# Editing a minibinder against a nicotinamidase-related amidase

The target is a nicotinamidase-related amidase from Gammaproteobacteria.

Target sequence: MLLSAKTSVVVAVDLQGRLVPAIYDGAAVLAQAQRLLRMAELLDVPRLSTVHRPEKLGPTDATVRALVTGEIEKVHFDACHAGLLDALPAGATQVVMFGCEAHVCLLQTALGVLMSGREVWVVAEACGSRHASDKAAAMARLRDAGARIISVEMAGFEWIHDSLDPRFRAFQALVKSV

Starting binder: VSWEIEVRSDDAEALAREDVNRQIQRLARRVQRRGSRSGGSRIYRYVLFYRNADGDDRALRVTLRRLD

The two are predicted to dock like this:
Amino acid sequence: MLLSAKTSVVVAVDLQGRLVPAIYDGAAVLAQAQRLLRMAELLDVPRLSTVHRPEKLGPTDATVRALVTGEIEKVHFDACHAGLLDALPAGATQVVMFGCEAHVCLLQTALGVLMSGREVWVVAEACGSRHASDKAAAMARLRDAGARIISVEMAGFEWIHDSLDPRFRAFQALVKSV
Amino acid sequence: VSWEIEVRSDDAEALAREDVNRQIQRLARRVQRRGSRSGGSRIYRYVLFYRNADGDDRALRVTLRRLD
Repeated sequence: MLLSAKTSVVVAVDLQGRLVPAIYDGAAVLAQAQRLLRMAELLDVPRLSTVHRPEKLGPTDATVRALVTGEIEKVHFDACHAGLLDALPAGATQVVMFGCEAHVCLLQTALGVLMSGREVWVVAEACGSRHASDKAAAMARLRDAGARIISVEMAGFEWIHDSLDPRFRAFQALVKSV
Repeated sequence: VSWEIEVRSDDAEALAREDVNRQIQRLARRVQRRGSRSGGSRIYRYVLFYRNADGDDRALRVTLRRLD
């Protein structure tokens, strides 16, 4: 089973200005999140973000915010309690997720989306926690729960599907941008 | 169960756009239906992003509050 651009939605969890600096390898995590969002934009995949208590953790990163079309503000760790599922576009059966913290808001939200009967695909390179061990535990737990752990390029190449797509040259530039 | 819907924008053109209004209406219907049935939250806060006629990126905020 592969991702399809027609049935995918991207959900960037809590990539916020006061949180990311505390994340282990946070600059690289953010760079991969931005790269994935640019691929999604190029390939017409819908994109949403969540933000946890922006008055405390700051707004969503400016580049991420410019790449999403909607955002859910929350105080729950699980964004499904804040109306995430209601914000998903019609026909979105594949939820491509990443963000922070991998073992808190990302984990709980991803499990909530799985329980709703949707596929969850987690982009590990774009997930982060303050400690690398918490991220590793979260990825293992999500895999065991039935989420698919993927890379940025896996998502991009599955979405574009074939190298004759007129967007392929622009897509390759995003592949090579790291 | 009744709901208060607040839409806040600093862009006077936002609510004149049919695409923006359709997006708000779809969101509100889904939240009101699920929020009433499943014991959901009493308040939901969304930000919707769109590009205005001048090509500028804009945002509006949609808050849905359940009034018991």

None of these binders has been made or tested, and all structures and binding effects are computed predictions.

## The binder's second strand and first helix

The first mutant carries F49V, on the binder's second strand. F49 lies against target R65, V68, T69, G70 and E71, and forms a backbone hydrogen bond with T69. Predicted affinity decreases sharply, so the starting binder remains the working design. The valine version has no reliable pose. Valine suits a strand, but it is probably too short to cover the surface that the ring spans.

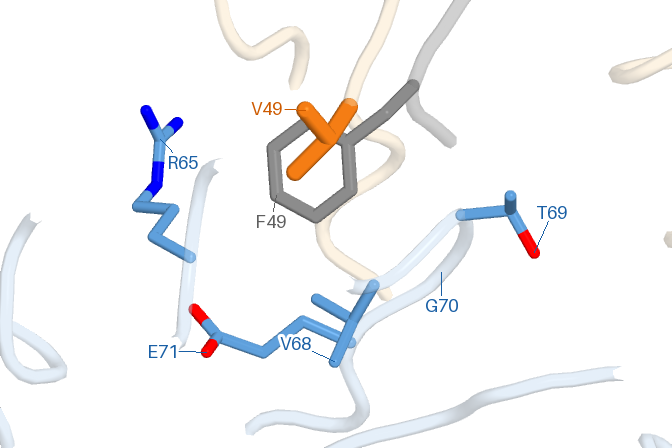
F49V beside target R65, V68, T69, G70 and E71, with the old side chain in gray, the new one in orange and target residues in blue. Only one of the repeated predictions is pictured each time, with dashes for its possible hydrogen bonds; the text counts only contacts that most of the models share.

Next come R26L and R30P in the first helix, with R45Q on the second strand. R26 has no consistent target contact, R30 rests on target D86 and hydrogen-bonds to the backbone of D86 and L88, and R45 pairs with target E73 through the backbone. This mutant ranks lower and is dropped. Q45 keeps the pairing and L26 grazes D86, but P30 only rests on D86, without the hydrogen bonds. Binder R34 also loses its salt bridge to D86. Proline tends to distort helices, making it a reasonable suspect, though the edits cannot be separated.

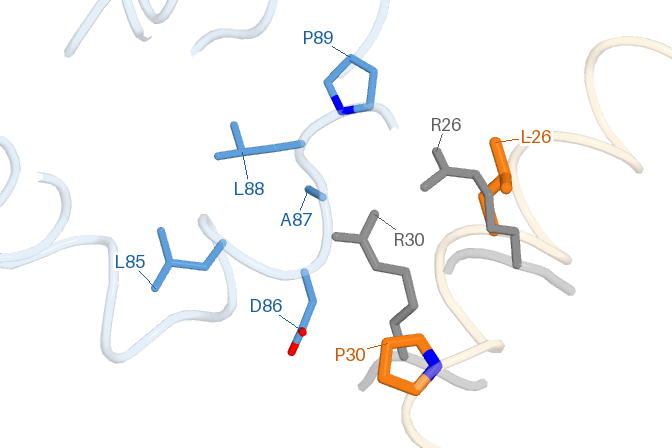
R30P and R26L, with target L85, D86, A87, L88 and P89.

R45L alone tests the position whose only contact is that backbone bond to target E73. Predicted affinity decreases, and arginine stays. The bond survives, yet binder R34 loses its salt bridge to target D86, and binder Y46 no longer sits against target G83 and A87. Perhaps the arginine's charge suits this acidic neighborhood, or helps position the strand.

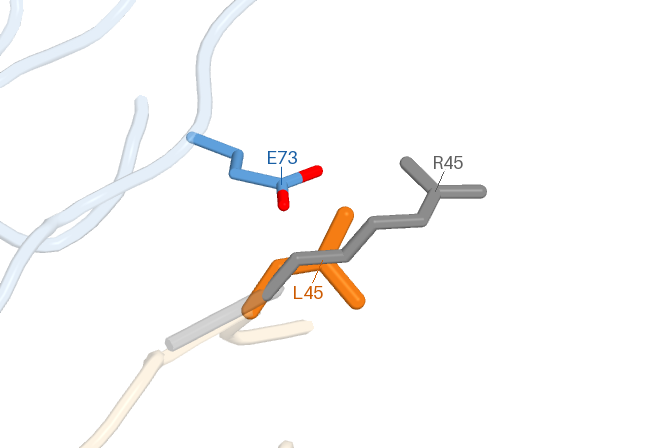
R45L beside target E73.

One position along is Y46S. The tyrosine nestles against target I72, G83 and A87 and hydrogen-bonds to the G83 backbone. The mutant ranks far lower and is discarded. No dependable binding pose emerges. Serine keeps a hydroxyl, but presumably can neither reach G83 with it nor replace the ring's nonpolar surface.

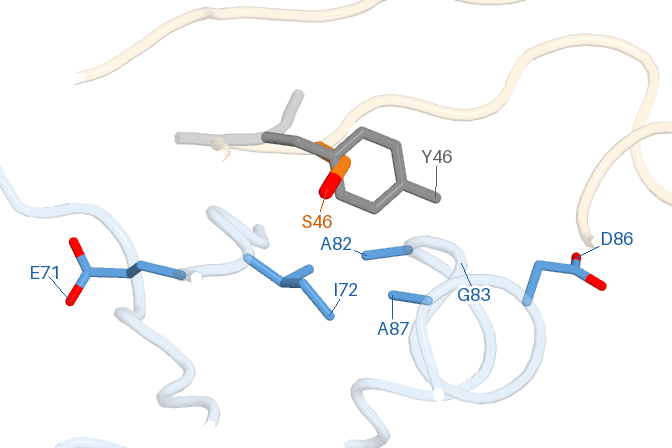
Y46S among target residues including I72, G83, D86 and A87.

Another mutant combines R30K, R45Y and V47R. R30 bonds to the backbone of target D86 and L88, and R45 pairs with target E73. V47 pairs with the backbone of target E71 while leaning on E73. There is a large decrease in predicted affinity, and the working design stands. The pose is too uncertain to read contacts from. Two bulky replacements on the pairing strand could disturb its fit, but no single edit can be blamed.

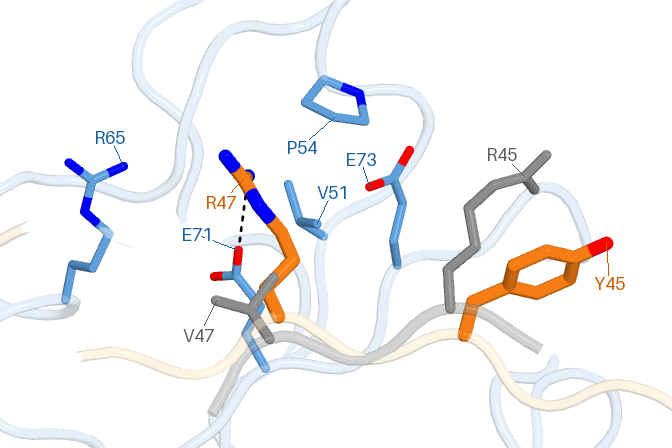
V47R and R45Y, with target V51, P54, R65, E71 and E73.

## The loop and strand facing target H81, D86 and E73

G39D, Y44K and V47T arrive together. G39, in a binder loop, makes no lasting contact, Y44 lies on target A82 and G83, and V47 pairs with target E71 and touches E73. Predicted affinity increases, and this becomes the working design, with all three edits carried forward.

D39 now rests on target H81 and hydrogen-bonds to the G83 backbone, although it sits near the like charge of D86. K44 still touches G83 and adds a salt bridge to D86, while T47 keeps the backbone pairing. Elsewhere in the binder, S38 gains a hydrogen bond to D86, R45 settles against E73, and R34 lets go of D86. The reorganized polar network around G83 and D86 is the likely benefit, though the credit belongs to the set.

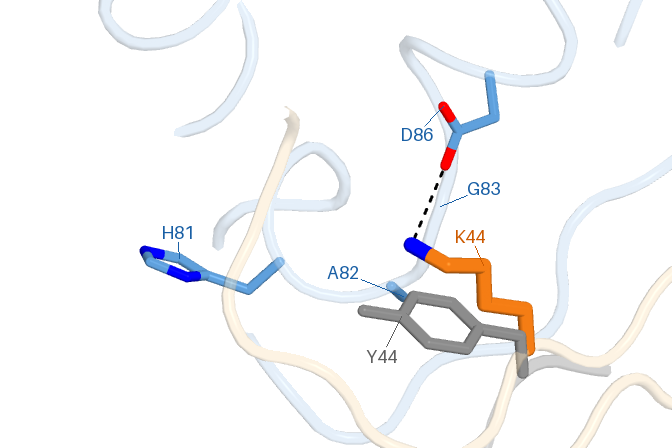
Y44K with target H81, A82, G83 and D86.

S41E changes a loop serine that only brushes target H81 in the working design. It ranks lower and is not kept. E41 looks productive locally: it hydrogen-bonds to the backbone of target V75, H76 and H81 and lies against H76 and A82. Binder R34 even regains its salt bridge to target D86. However, the bonds from binder S38 to D86 and from binder D39 to target G83 disappear. The loop seems to trade a favorable arrangement for a poorer one, so added contacts are no guarantee of progress.

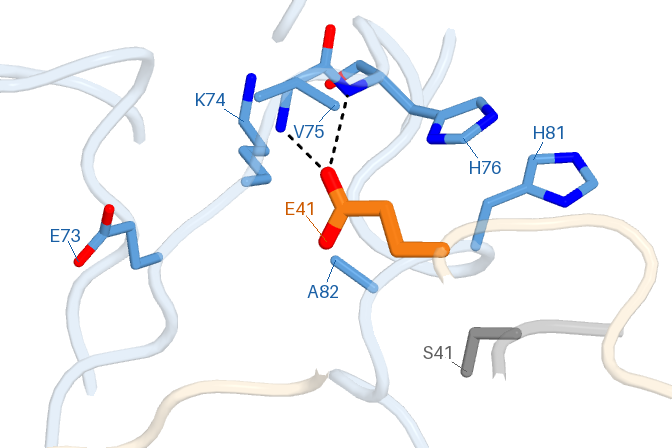
S41E with target residues including V75, H76, H81 and A82.

The next mutant has L27M, T47N and R61N. L27, on the helix, skims target D86 and A87, T47 pairs with target E71, and R61, on the third strand, forms a salt bridge with target E73. Predicted affinity decreases steeply, so none of these is adopted. N47 keeps the pairing and adds hydrogen bonds to E71 and E73, but M27 and N61 make no stable contact. Losing a positive charge opposite E73 may be the main cost, and asparagine is also a poorer strand former than threonine. Neither effect is isolated here.

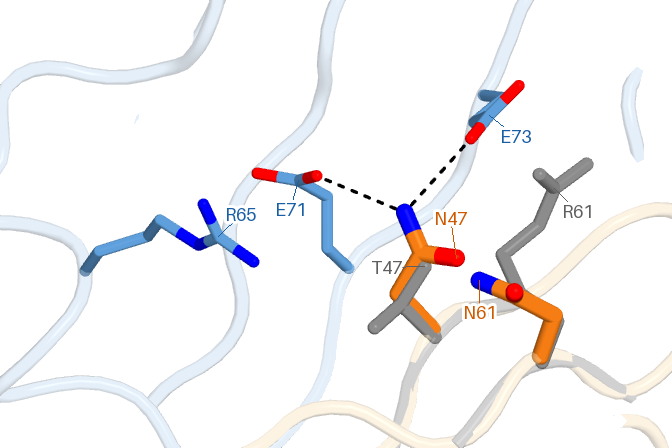
T47N and R61N, with target R65, E71 and E73.

Back in the loop, G40K replaces a glycine with no regular target contact. The lysine version ranks lower, and glycine is retained. K40 makes only glancing contact with target H81, while binder S38 loses its bond to target D86 and binder K44 slips off target G83. Glycine can adopt backbone angles that other residues resist, which may be what this loop needs.

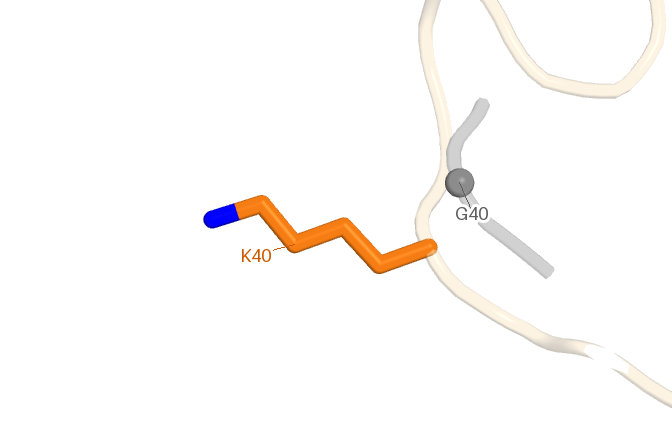
G40K, with no target residue close enough to be drawn.

## The face over target I72, G83 and A87

R30P, V31I and Y46F are tried as a group. In the working design, R30 bonds to the backbone of target D86 and V31 touches D86. Y46 covers target I72, G83 and A87 and bonds to the G83 backbone. This mutant ranks much lower and is set aside.

F46 still contacts I72 and G83, but loses A87 and has no hydroxyl for the hydrogen bond. I31 stays on D86, P30 scarcely reaches it, and binder L27 gains contact with A87. The polar links from binder S38, D39 and K44 to D86 and G83 are all lost. The missing hydroxyl and the helix proline are both plausible causes, so this does not establish how phenylalanine would fare alone.

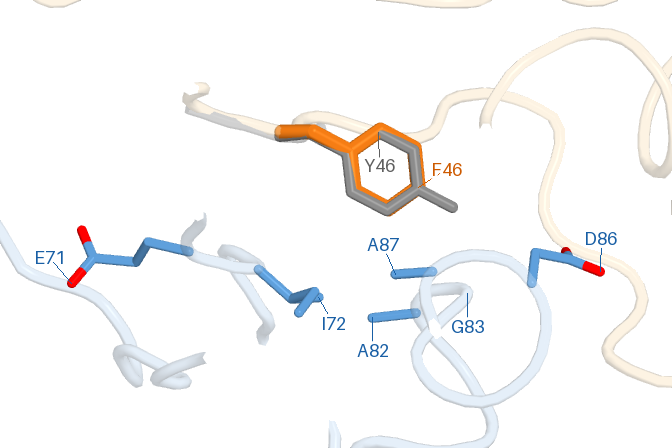
Y46F among target residues including I72, G83, D86 and A87.

Y46D, on its own, puts an acid in place of the ring that sits on target I72, G83 and A87. Predicted affinity decreases greatly, and tyrosine stays. The mutant cannot be placed on the target with confidence. As with serine, losing the ring is the simplest explanation, and a negative charge near target D86 could add to the cost.

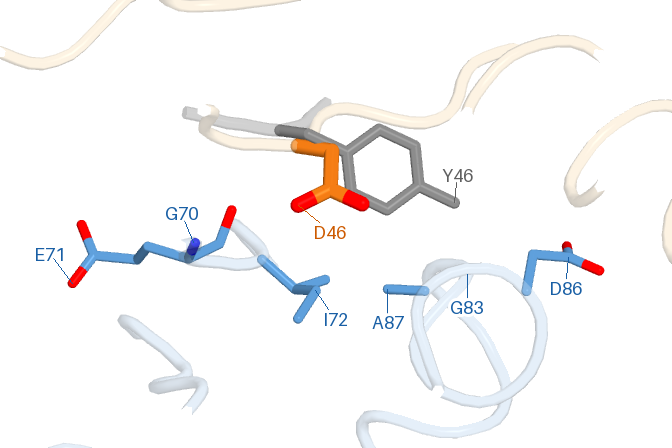
Y46D, laid onto the earlier design's pose, with target residues including I72, G83, D86 and A87.

S41G, Y46V and D57N follow. S41 brushes target H81, Y46 occupies the patch at target I72, G83 and A87, and D57, on the third strand, just reaches target A66. The combination ranks far below the working design and is rejected. It too lacks a trustworthy pose. That fits the idea that position 46 needs size as well as nonpolar character, although the other edits may contribute.

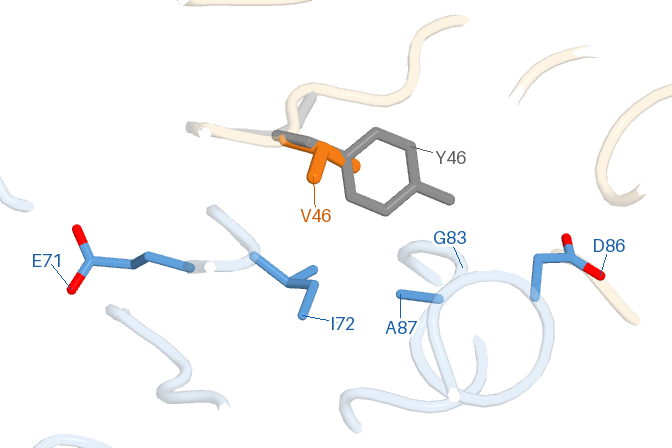
Y46V with target E71, I72, G83, D86 and A87.

K44R, Y46N and F49I all fall on the second strand. K44 forms a salt bridge with target D86, Y46 lies on target I72, G83 and A87, and F49 spreads over target R65 and V68 through E71. A large decrease in predicted affinity leaves the working design as it is. No convincing pose is found. Removing both aromatic rings probably explains this, given the earlier single edits, and little can be learned about arginine at 44.

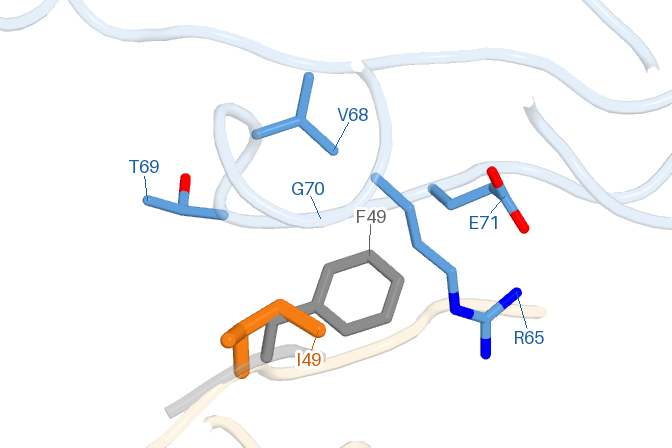
F49I, laid onto the earlier design's pose, with target R65, V68, T69, G70 and E71.

## The rim near target A66 and T69

D57S alters the aspartate that lightly touches target A66. Predicted affinity is essentially unchanged, and the edit is not carried forward. S57 has no persistent target contact, which suggests that the original touch contributes little.

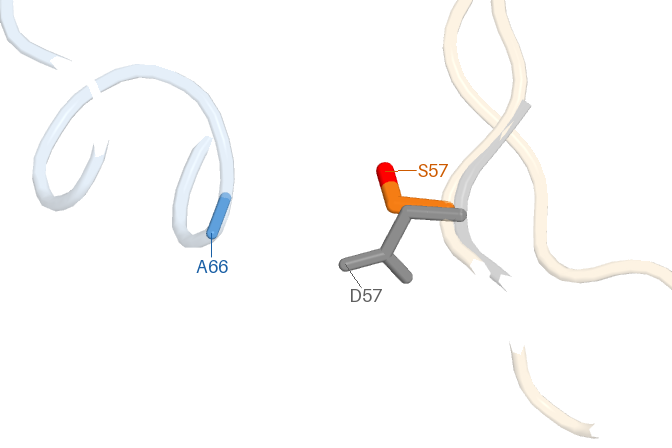
D57S beside target A66.

Q23R changes a helix glutamine that only grazes target T69. The mutant ranks higher and becomes the working design. R23 hydrogen-bonds to the backbone of T69, the same residue with which binder F49 pairs. Arginine's longer reach and hydrogen-bond donors likely let it secure this edge without disturbing the other contacts.

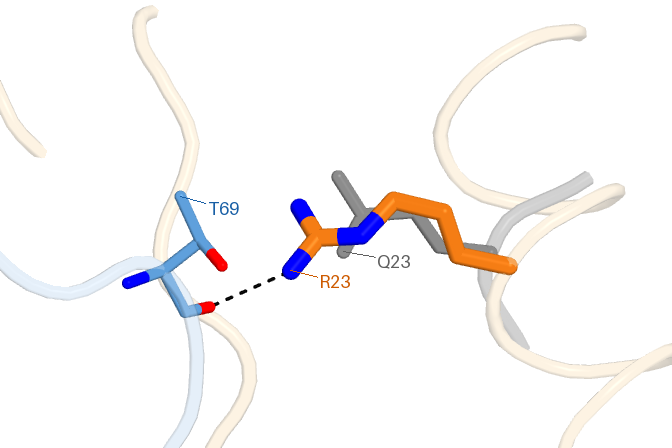
Q23R beside target T69.

## The whole interface

The best design overall carries Q23R, G39D, Y44K and V47T. Its predicted affinity is far higher than that of the starting binder, and its interface is modelled with confidence.

Best design: VSWEIEVRSDDAEALAREDVNRRIQRLARRVQRRGSRSDGSRIKRYTLFYRNADGDDRALRVTLRRLD

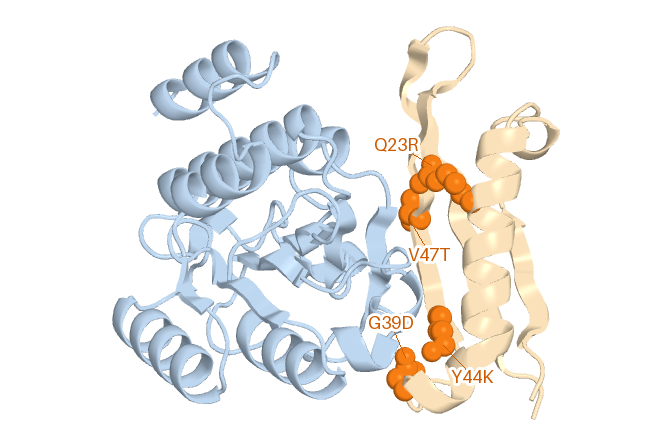
The final complex, with the target in pale blue, the binder in pale orange and the side chains that differ from the start as orange spheres.

The predictions favor a binder strand that pairs with the target backbone at E73, E71 and T69, through binder positions 45, 47 and 49. That strand needs large aromatic side chains: tyrosine at 46, to cover target I72, G83 and A87 and bond to G83, and phenylalanine at 49, for the surface from target R65 to E71. Position 47 accommodates a small, branched residue, valine or threonine.

Around this core, the favored designs meet the target's acids with positive side chains: binder R45 and R61 at E73, and K44 at D86. Binder S38 and D39 add hydrogen bonds to target D86 and G83, and on the helix V31 rests on D86 while R23 and R30 reach the target backbone at T69 and D86. Position 57 appears to matter little.

The predictions argue against shrinking either aromatic residue, putting leucine at 45, or placing lysine at 40 or glutamate at 41, where new contacts come at the expense of the network around target G83 and D86. Proline at 30 and loss of the charge at 61 also look best avoided, though both were seen only alongside other edits.